The starting design was a nanobody directed at the ribonuclease VapC from Pseudomonadota. It sat against a largely helical face of the target, making contact mainly through CDR2. All structures and outcomes here reflect a computer model's reading of the interface, and none was measured in a laboratory.

Target sequence: MRYVDTSVLLAYLTPEAGSLAAETFMVSSGEPLAISSWTEVELLSALGVKIRTRQLSKVSAHDVVDTYSRIVSPHLHRIDVDDADHRQAVILLEGWRTTLRASDGLHLAIAAAHEATVFTFDRGMASAGAMLGIPVQLLA

Starting nanobody: QVQLQESGGGLVQPGGSLRLSCAASGDISNAVYVGWYRQSPGKQRELVATILRIGTPIHVYSVKGRFTISRENAKNAWYLQMNSLKPEDTGVYYCHAYWSSGTESWGQGTQVTVSS

Backbone model:
């Protein structure tokens, strides 16, 4: 299972420097692509940032949400997040050996519980995965 | 309701190219996305490519590198450039458009046959 980080999903749906790499990954053949309910929360939050920084209009952000729900999400395996995932995220952050933020720690916890490899543009997440023994692949 | 008509289908040899066109009877500038689906014999209709109003193309399966979607709002049209065609690409290709109202339109389909 290939767990898609929010940074990759956002680059797939909106114009970003990583958009070509994100598209190449998202349309590649292989194991099923997955996201979680946490990924969807972060997608909406990230669109809000783009609106406030004038990178995207509110109308265009609604278009992205419509496109995601109608076109993209039906082809993704959606993982439900539970309290065990939150407890595991606490364990992963304990000891403060990584630069993970809470949101990234939760992604790693979810992916580990489903034996999934995380795919991300975030170097800090990739470094944390290597340190914690969780498969994380950095996209270029 | 906006009417859609495909053109550019036909018979082509493996490795060949085709350019599909969709002509709309009305304004598509406000369509959230427009796109192409295909249906192979005995299979369900599947997405090939879509392109958002903001110009972002979305490919949800592996035709990228061979197929390119484009959109011309001023001409109420969009296109699918299909290169390096394979027998597996054989099917009926439908153009499709979606608006934020929930309204959508489908073309009647154009046959693409890739055969030696």
């Amino acid at each position: 299972m290939r767990y898609v980080d929010t940074s990759v999903l956002l680059a797939y749906l909106t114009p970003e420097a990583g958009s070509l790499a994100a598209e190449t990954f998202m349309v590649s053949s292989g194991e099923p692509l997955a996201i979680s309910s946490w990924t969807e929360v972060e997608l909406l939050s990230a669109l809000g940032v783009k609106i406030r920084t004038r990178q995207l209009s509110k109308v265009s952000a609604h278009d992205v949400v419509d496109t995601y729900s109608r076109i993209v999400s039906p082809h993704l395996h959606r993982i439900d997040v539970d309290d065990a995932d939150h407890r595991q995220a606490v364990i992963l952050l304990e000891g403060w050996r990584t630069t993970l933020r809470a949101s990234d720690g939760l992604h790693l916890a979810i992916a580990a519980a489903h034996e999934a490899t995380v795919f991300t543009f975030d170097r800090g997440m990739a470094s944390a995965g290597a340190m914690l023994g969780i498969p994380v692949q950095l996209l270029a | 309701q906006v009417q859609l008509q495909e053109s550019g289908g036909g018979l082509v040899q493996p490795g060949g190219s085709l350019r599909l066109s969709c002509a709309a009877s009305g304004d598509i500038s406000n369509a959230v996305y427009v796109g192409w689906y295909r249906q192979s014999p005995g299979k369900q209709r599947e997405l090939v490519a879509t392109i958002l109003r903001i110009g972002t193309p979305i490919h949800v399966y592996s035709v990228k590198g061979r197929f390119t979607i484009s959109r011309e709002n001023a001409k109420n049209a969009w296109y699918l450039q299909m290169n390096s065609l394979k027998p597996e690409d054989t099917g009926v290709y439908y153009c499709h458009a979606y608006w934020s109202s929930g309204t959508e339109s489908w073309g009647q389909g154009t046959q693409v046959t890739v055969s030696s």

Residues are numbered sequentially along each chain, without an antibody numbering scheme. In CDR2, the binder's Leu52, Ile54, Thr56 and Ile58 lay across the target's Tyr12, Leu13, Ser60, Val64 and Thr67. The binder's Tyr33 (CDR1), Tyr98 and Glu104 (both CDR3) gathered around the target's Arg70. Binder Val32 and Arg53 met target Asp63, while binder His59 and the framework's Lys64 reached target Glu23.

The first variant changed the binder's Leu52 to Met and Thr56 to Met. Leu52 had rested on the target's Val64 and Thr67, and Thr56 on its Leu13. The variant was predicted to perform better against the target than the starting design. Met52 added target Leu13 to its contacts, and Met56 spread across Leu13, Thr14 and Pro15. Long, flexible, nonpolar side chains probably covered this patch more fully. Both mutations were carried forward.

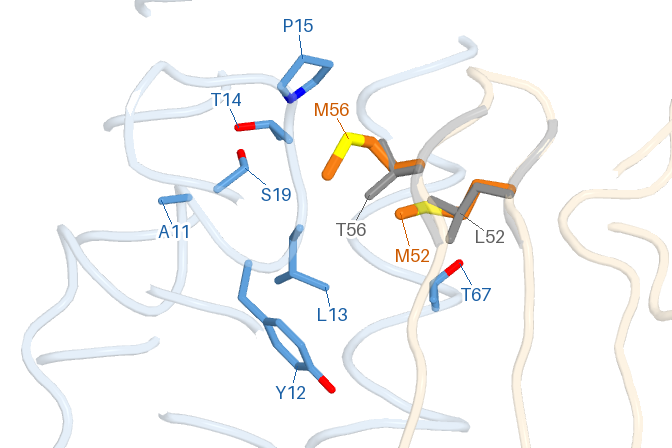
Binder Leu52 to Met and Thr56 to Met near target Leu13, Thr14, Pro15 and Thr67, with old side chains gray, new ones orange and target residues blue. Each close-up shows one of several predicted models, with close polar atoms joined by dashes; the description keeps to bonds found in a majority of the models.

Next came Ile58 to Leu and Tyr98 to Asp, at binder positions touching the target's Tyr12 and Arg70, respectively. This variant was predicted to fall far short of the best design so far. Leu58 still met Tyr12, and Asp98 formed a salt bridge with Arg70, but it also lay near the target's negatively charged Asp66. The binder's Tyr33 lost its hydrogen bond to Arg70 and its contact with Thr67, and Met52 left Leu13. Charge repulsion and the missing ring may have outweighed the new bridge.

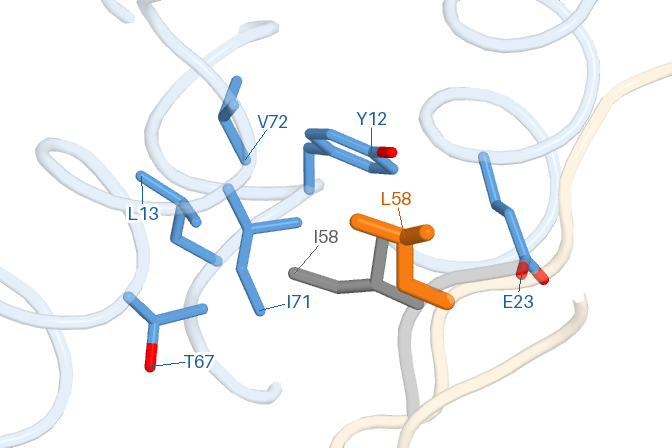
Binder Ile58 to Leu, with target Tyr12, Leu13 and Ile71.

Another variant paired Met56 to Tyr with Tyr98 to Glu. The binder's methionine had covered target Leu13 through Pro15, and its tyrosine had leaned on Arg70. The prediction marked this as probably a much worse binder. The model found no reliable placement for it, so no new contacts could be read. A rigid ring may fit poorly where methionine could bend.

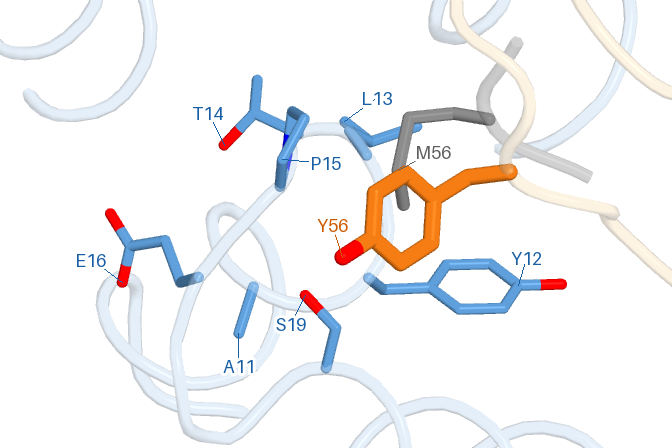
Binder Met56 to Tyr, with target Leu13, Thr14 and Pro15.

Arg53 to Asn and Ile54 to Leu altered neighbors in CDR2. Arg53 had formed a salt bridge with the target's Asp63, and Ile54 had touched its Ser60. Against the target, the variant did better in prediction than the best design so far. Asn53 only grazed Asp63, while Leu54 met target Pro15. The salt bridge was evidently dispensable in this pairing, perhaps because exposed charges gain little by pairing and leucine found a more nonpolar partner. Both mutations were kept.

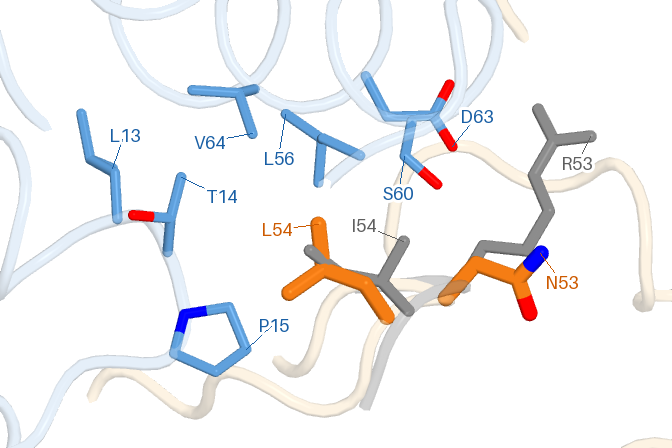
Binder Arg53 to Asn and Ile54 to Leu, with target Pro15, Ser60 and Asp63.

Tyr33 to Gln and Tyr98 to His replaced both binder tyrosines beside the target's Arg70. Tyr33 had hydrogen-bonded to that arginine and also lay against Thr67 and Ile71. The resulting nanobody was predicted to underperform the best design so far by a wide margin. Its position on the target was uncertain. The smaller, more polar replacements presumably offered less surface for packing.

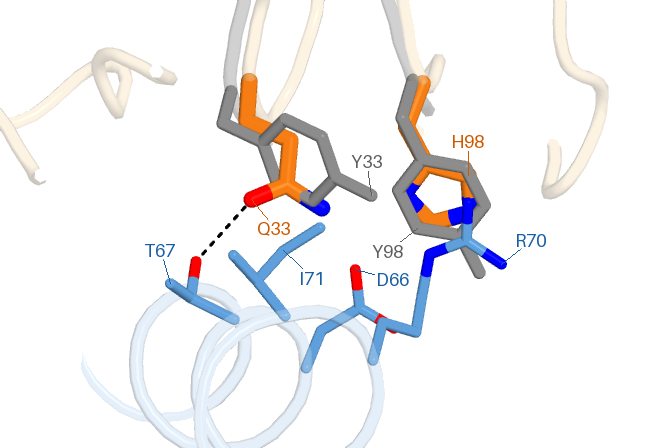
Binder Tyr33 to Gln and Tyr98 to His, with target Thr67, Arg70 and Ile71.

The following variant carried Met56 to His and Ile58 to Ala. Binder Met56 had spanned target Leu13 through Pro15, and Ile58 by now touched both Tyr12 and Ile71. It was judged likely to bind far less well, and no dependable arrangement emerged. Histidine adds polarity and alanine removes bulk, so either could have weakened the nonpolar contact.

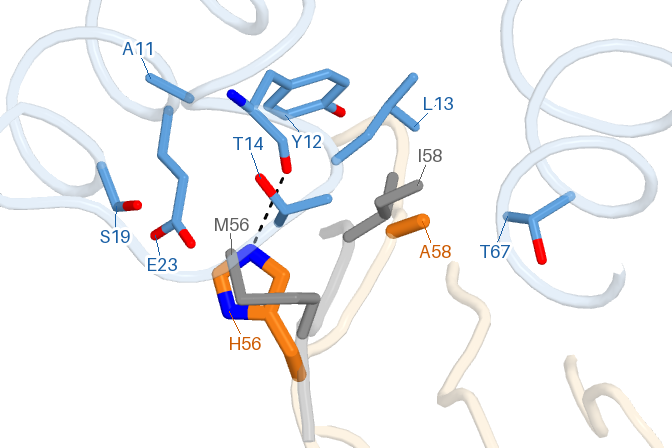
Binder Met56 to His and Ile58 to Ala, with target Tyr12, Leu13 and Thr14.

Tyr33 to His was then combined with Met56 to Tyr, changing the binder's contacts with target Thr67, Arg70 and Ile71 and with Leu13 through Pro15. Predicted performance was far below that of the best design so far. The model could not settle on a complex, possibly because separate parts of the interface were disturbed at once.

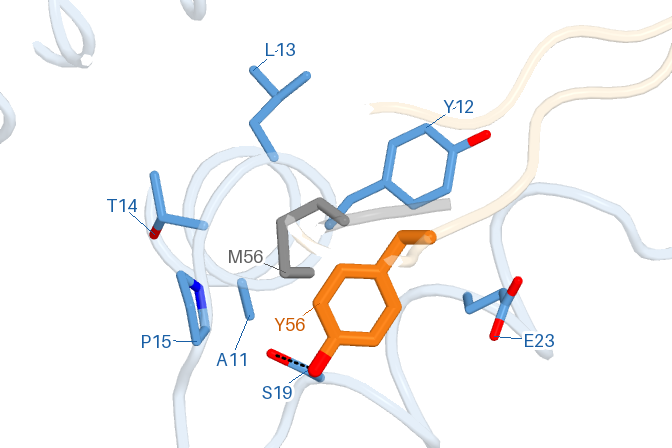
Binder Met56 to Tyr, with target Tyr12, Leu13, Thr14 and Pro15.

Met52 to Leu and Met56 to Thr restored the starting residues at binder positions that shared the target's Leu13, with Met52 also touching Val64 and Thr67. This nanobody was expected to trail the best design so far badly, and it could not be placed with confidence. The result supported the value of the methionine pair without separating their contributions.

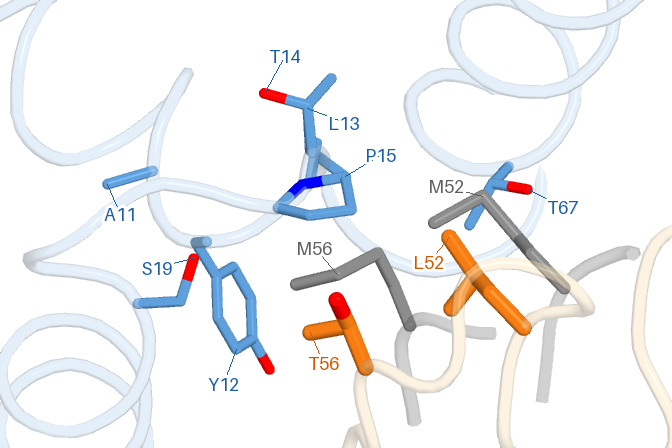
Binder Met52 to Leu and Met56 to Thr, with target Leu13, Pro15 and Thr67.

Tyr33 to Trp and Glu104 to Asp changed the binder's hydrogen-bond and salt-bridge partners for target Arg70. The model rated this a much poorer binder. Trp33 lay against Thr67, Arg70 and Ile71 without the hydrogen bond, and Asp104 kept the salt bridge. In CDR2, both methionines lost target Leu13, and Leu54 moved from Pro15 to the target's Leu56. A larger ring or a shorter acid may have shifted the whole nanobody.

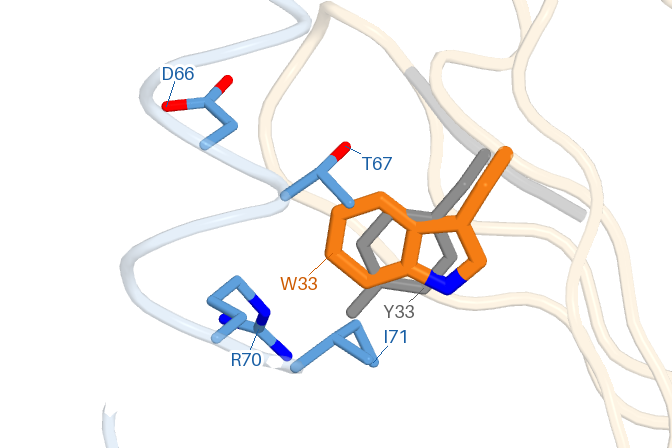
Binder Tyr33 to Trp, with target Thr67, Arg70 and Ile71.

Met52 to Phe and Leu54 to Ile followed. Binder Met52 had touched the target's Leu13, Val64 and Thr67, and Leu54 its Pro15. In the prediction, the variant fared far worse than the best design so far and had no well-defined position. Both replacements were hydrophobic, which suggests that shape mattered too.

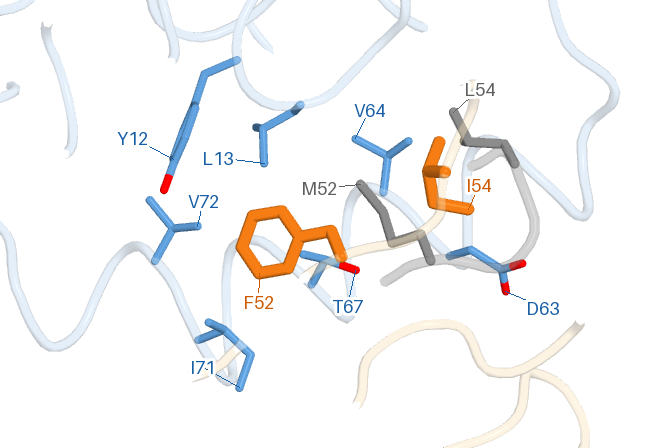
Binder Met52 to Phe and Leu54 to Ile, with target Leu13, Val64 and Thr67.

Tyr33 to Gln and Tyr98 to Trp returned to the binder's tyrosines flanking target Arg70. This combination was predicted to lag far behind the best design so far. Gln33 hydrogen-bonded to Thr67 instead of Arg70 and lacked the tyrosine's packing. Trp98 lay against Asp66 and Arg70, and binder Leu54 gained the target's Leu56 and Ser60. These additions apparently did not make up for the lost tyrosine contacts.

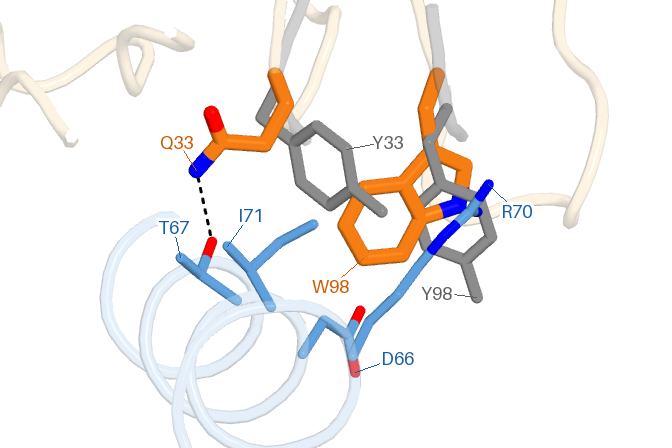
Binder Tyr33 to Gln and Tyr98 to Trp, with target Asp66, Thr67 and Arg70.

Met56 to Phe and Tyr98 to Glu altered the binder residues resting on target Leu13 through Pro15 and on Arg70. The computed verdict was a much weaker binder, with no trustworthy placement. Phenylalanine lacks tyrosine's hydroxyl, so that group alone seemed unlikely to explain the earlier result with Tyr56, although Glu98 could have been responsible both times.

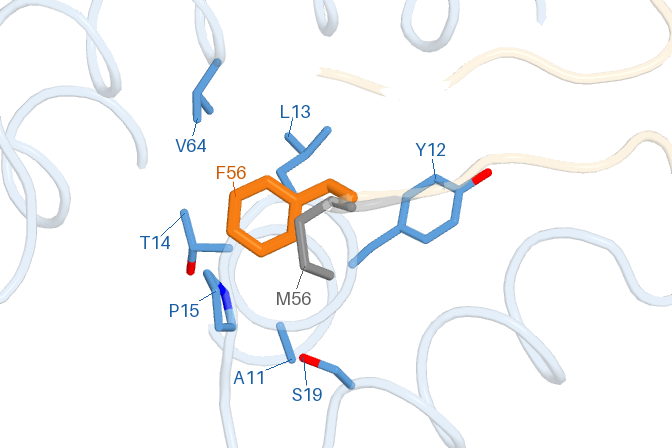
Binder Met56 to Phe, laid onto the earlier design's pose, with target Leu13, Thr14 and Pro15.

Val32 to Arg and Leu54 to Glu put charges where the binder had touched the target's Asp63 and Pro15, respectively. Against the target, the variant was modelled as far inferior to the best design so far. No convincing complex formed. Arginine might in principle pair with Asp63, but glutamate would be a poor partner for a nonpolar proline ring.

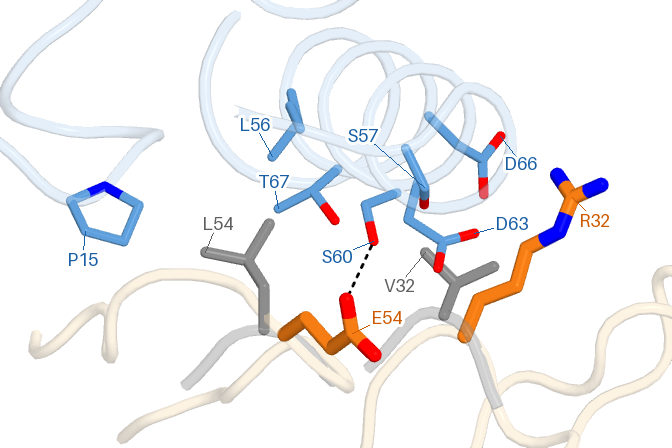
Binder Val32 to Arg and Leu54 to Glu, with target Pro15, Ser60 and Asp63.

The next mutations were Val34 to Thr in CDR1 and Pro57 to Lys in CDR2. Val34 had no consistent target contact, and Pro57 only brushed the target's Glu23. This nanobody was predicted to outperform the best design so far. Thr34 likewise made no lasting contact, and Lys57 lightly touched Tyr12 and Glu23. Elsewhere, binder Thr50 gained Ile71, Tyr98 gained Asp66, Leu54 traded Pro15 for the target's Leu56, and His59 lost its hydrogen bonding to Glu23. The mutated residues' own contacts did not explain the gain, though removing proline may have let the loop resettle. Both mutations were retained.

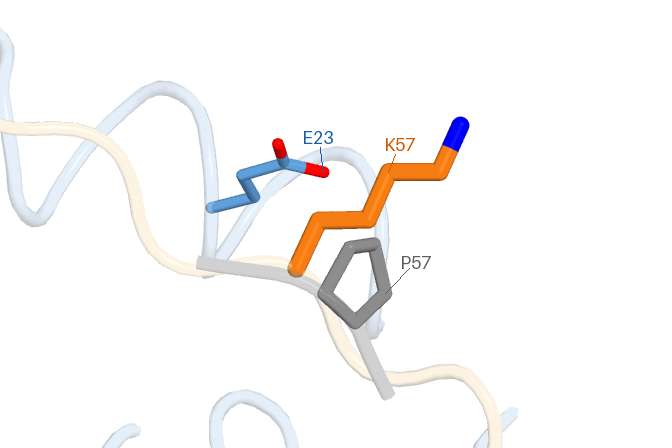
Binder Pro57 to Lys, with target Glu23.

Met56 to Leu and Tyr98 to Trp changed binder residues lying on target Leu13 through Pro15 and on Asp66 and Arg70. The prediction pointed to a much worse binder. Trp98 kept the tyrosine's partners, but Leu56 of the binder reached only Pro15. Binder Ile58 also lost Ile71, and the framework's Tyr61 and Lys64 lost Ser29 and Val27, respectively. The shorter, branched leucine probably could not cover the same stretch.

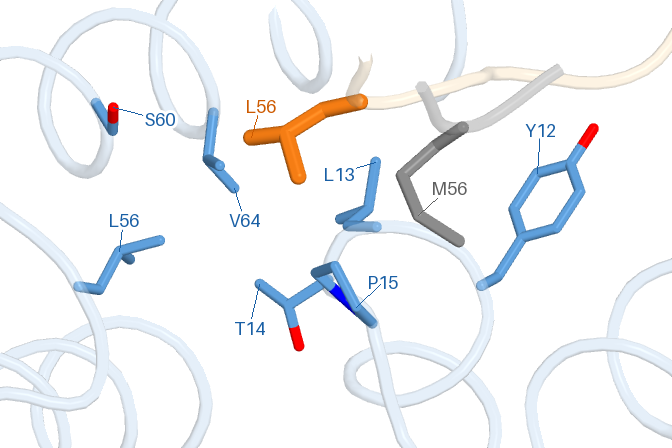
Binder Met56 to Leu, with target Leu13, Thr14 and Pro15.

Tyr98 to Gln and Glu104 to Tyr both fell in CDR3, where Tyr98 had rested on target Asp66 and Arg70 and Glu104 had formed a salt bridge with Arg70. The variant's predicted performance was far beneath that of the best design so far, and its placement was unresolved. A ring at position 104 apparently could not replace both the original ring and the negative charge.

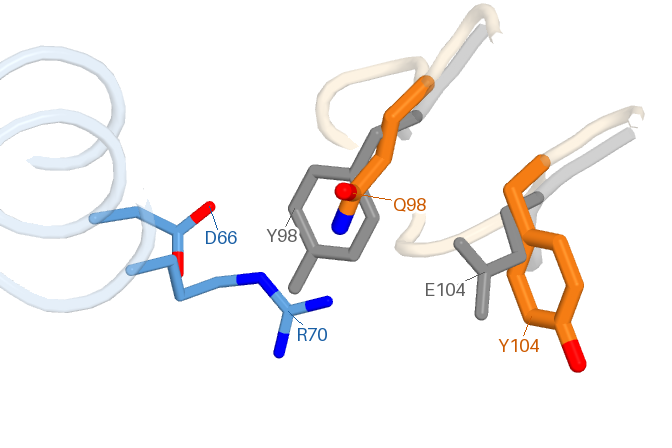
Binder Tyr98 to Gln and Glu104 to Tyr, with target Asp66 and Arg70.

Tyr33 to Phe and Tyr98 to Ala removed the binder hydroxyl that hydrogen-bonded to target Arg70 and the ring that lay on Asp66 and Arg70. This nanobody was expected to bind far less well than the best design so far. The model gave it no secure position, plausibly because Arg70 had lost both kinds of support.

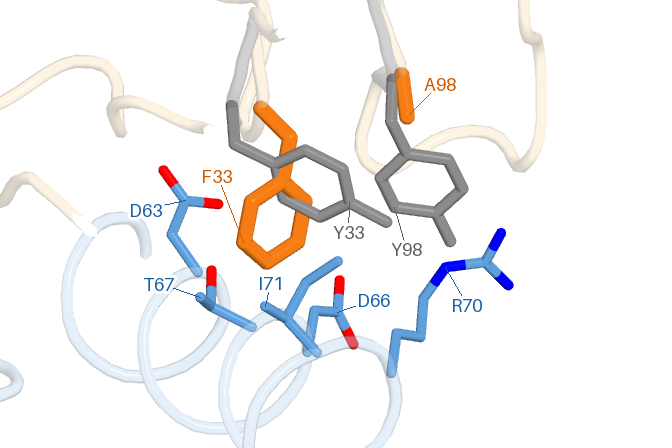
Binder Tyr33 to Phe and Tyr98 to Ala, laid onto the earlier design's pose, with target Asp66, Thr67, Arg70 and Ile71.

The best design overall combined Val34 to Thr, Leu52 to Met, Arg53 to Asn, Ile54 to Leu, Thr56 to Met and Pro57 to Lys. It was predicted to bind far better than the starting design, with a confidently modelled interface.

Final nanobody: QVQLQESGGGLVQPGGSLRLSCAASGDISNAVYTGWYRQSPGKQRELVATIMNLGMKIHVYSVKGRFTISRENAKNAWYLQMNSLKPEDTGVYYCHAYWSSGTESWGQGTQVTVSS

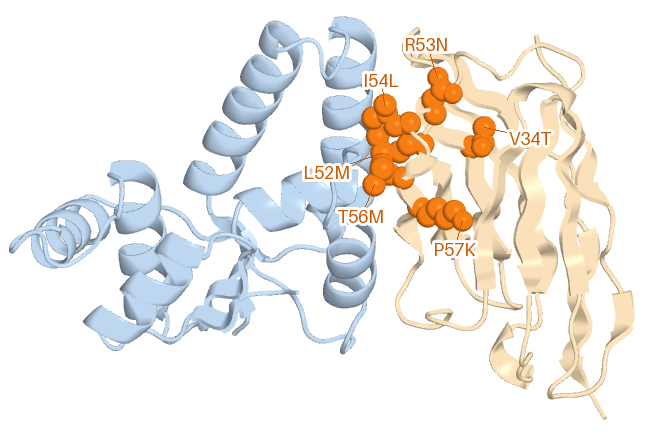
The whole final complex, with the target pale blue, the binder pale orange and side chains that differ from the start as orange spheres.

Because mutations always came in pairs, the preference at any single position remains an inference. The predictions favored nonpolar coverage by CDR2, with flexible methionines at binder position 52, against target Val64 and Thr67, and at 56, across Leu13 through Pro15. They also favored binder Leu54 against the target's Leu56, and Ile58 against Tyr12 and Ile71. Around the target's Arg70, they favored Tyr33 for packing and a hydrogen bond, Tyr98 for its ring and Glu104 for a salt bridge. Binder Val32 on Asp63, Thr50 on Ile71, and the framework's Tyr61 and Lys64 near Val27 completed the interface.

The predictions disfavored variants with rings at binder positions 52 or 56, shorter side chains at 56, charges at 32 and 54 together, an acid at 98 near target Asp66, or any tested replacement of either Tyr33 or Tyr98. The salt bridge to target Asp63 and the hydrogen bonds to Glu23 appeared expendable, provided that the nonpolar patch stayed covered and Arg70 kept its partners.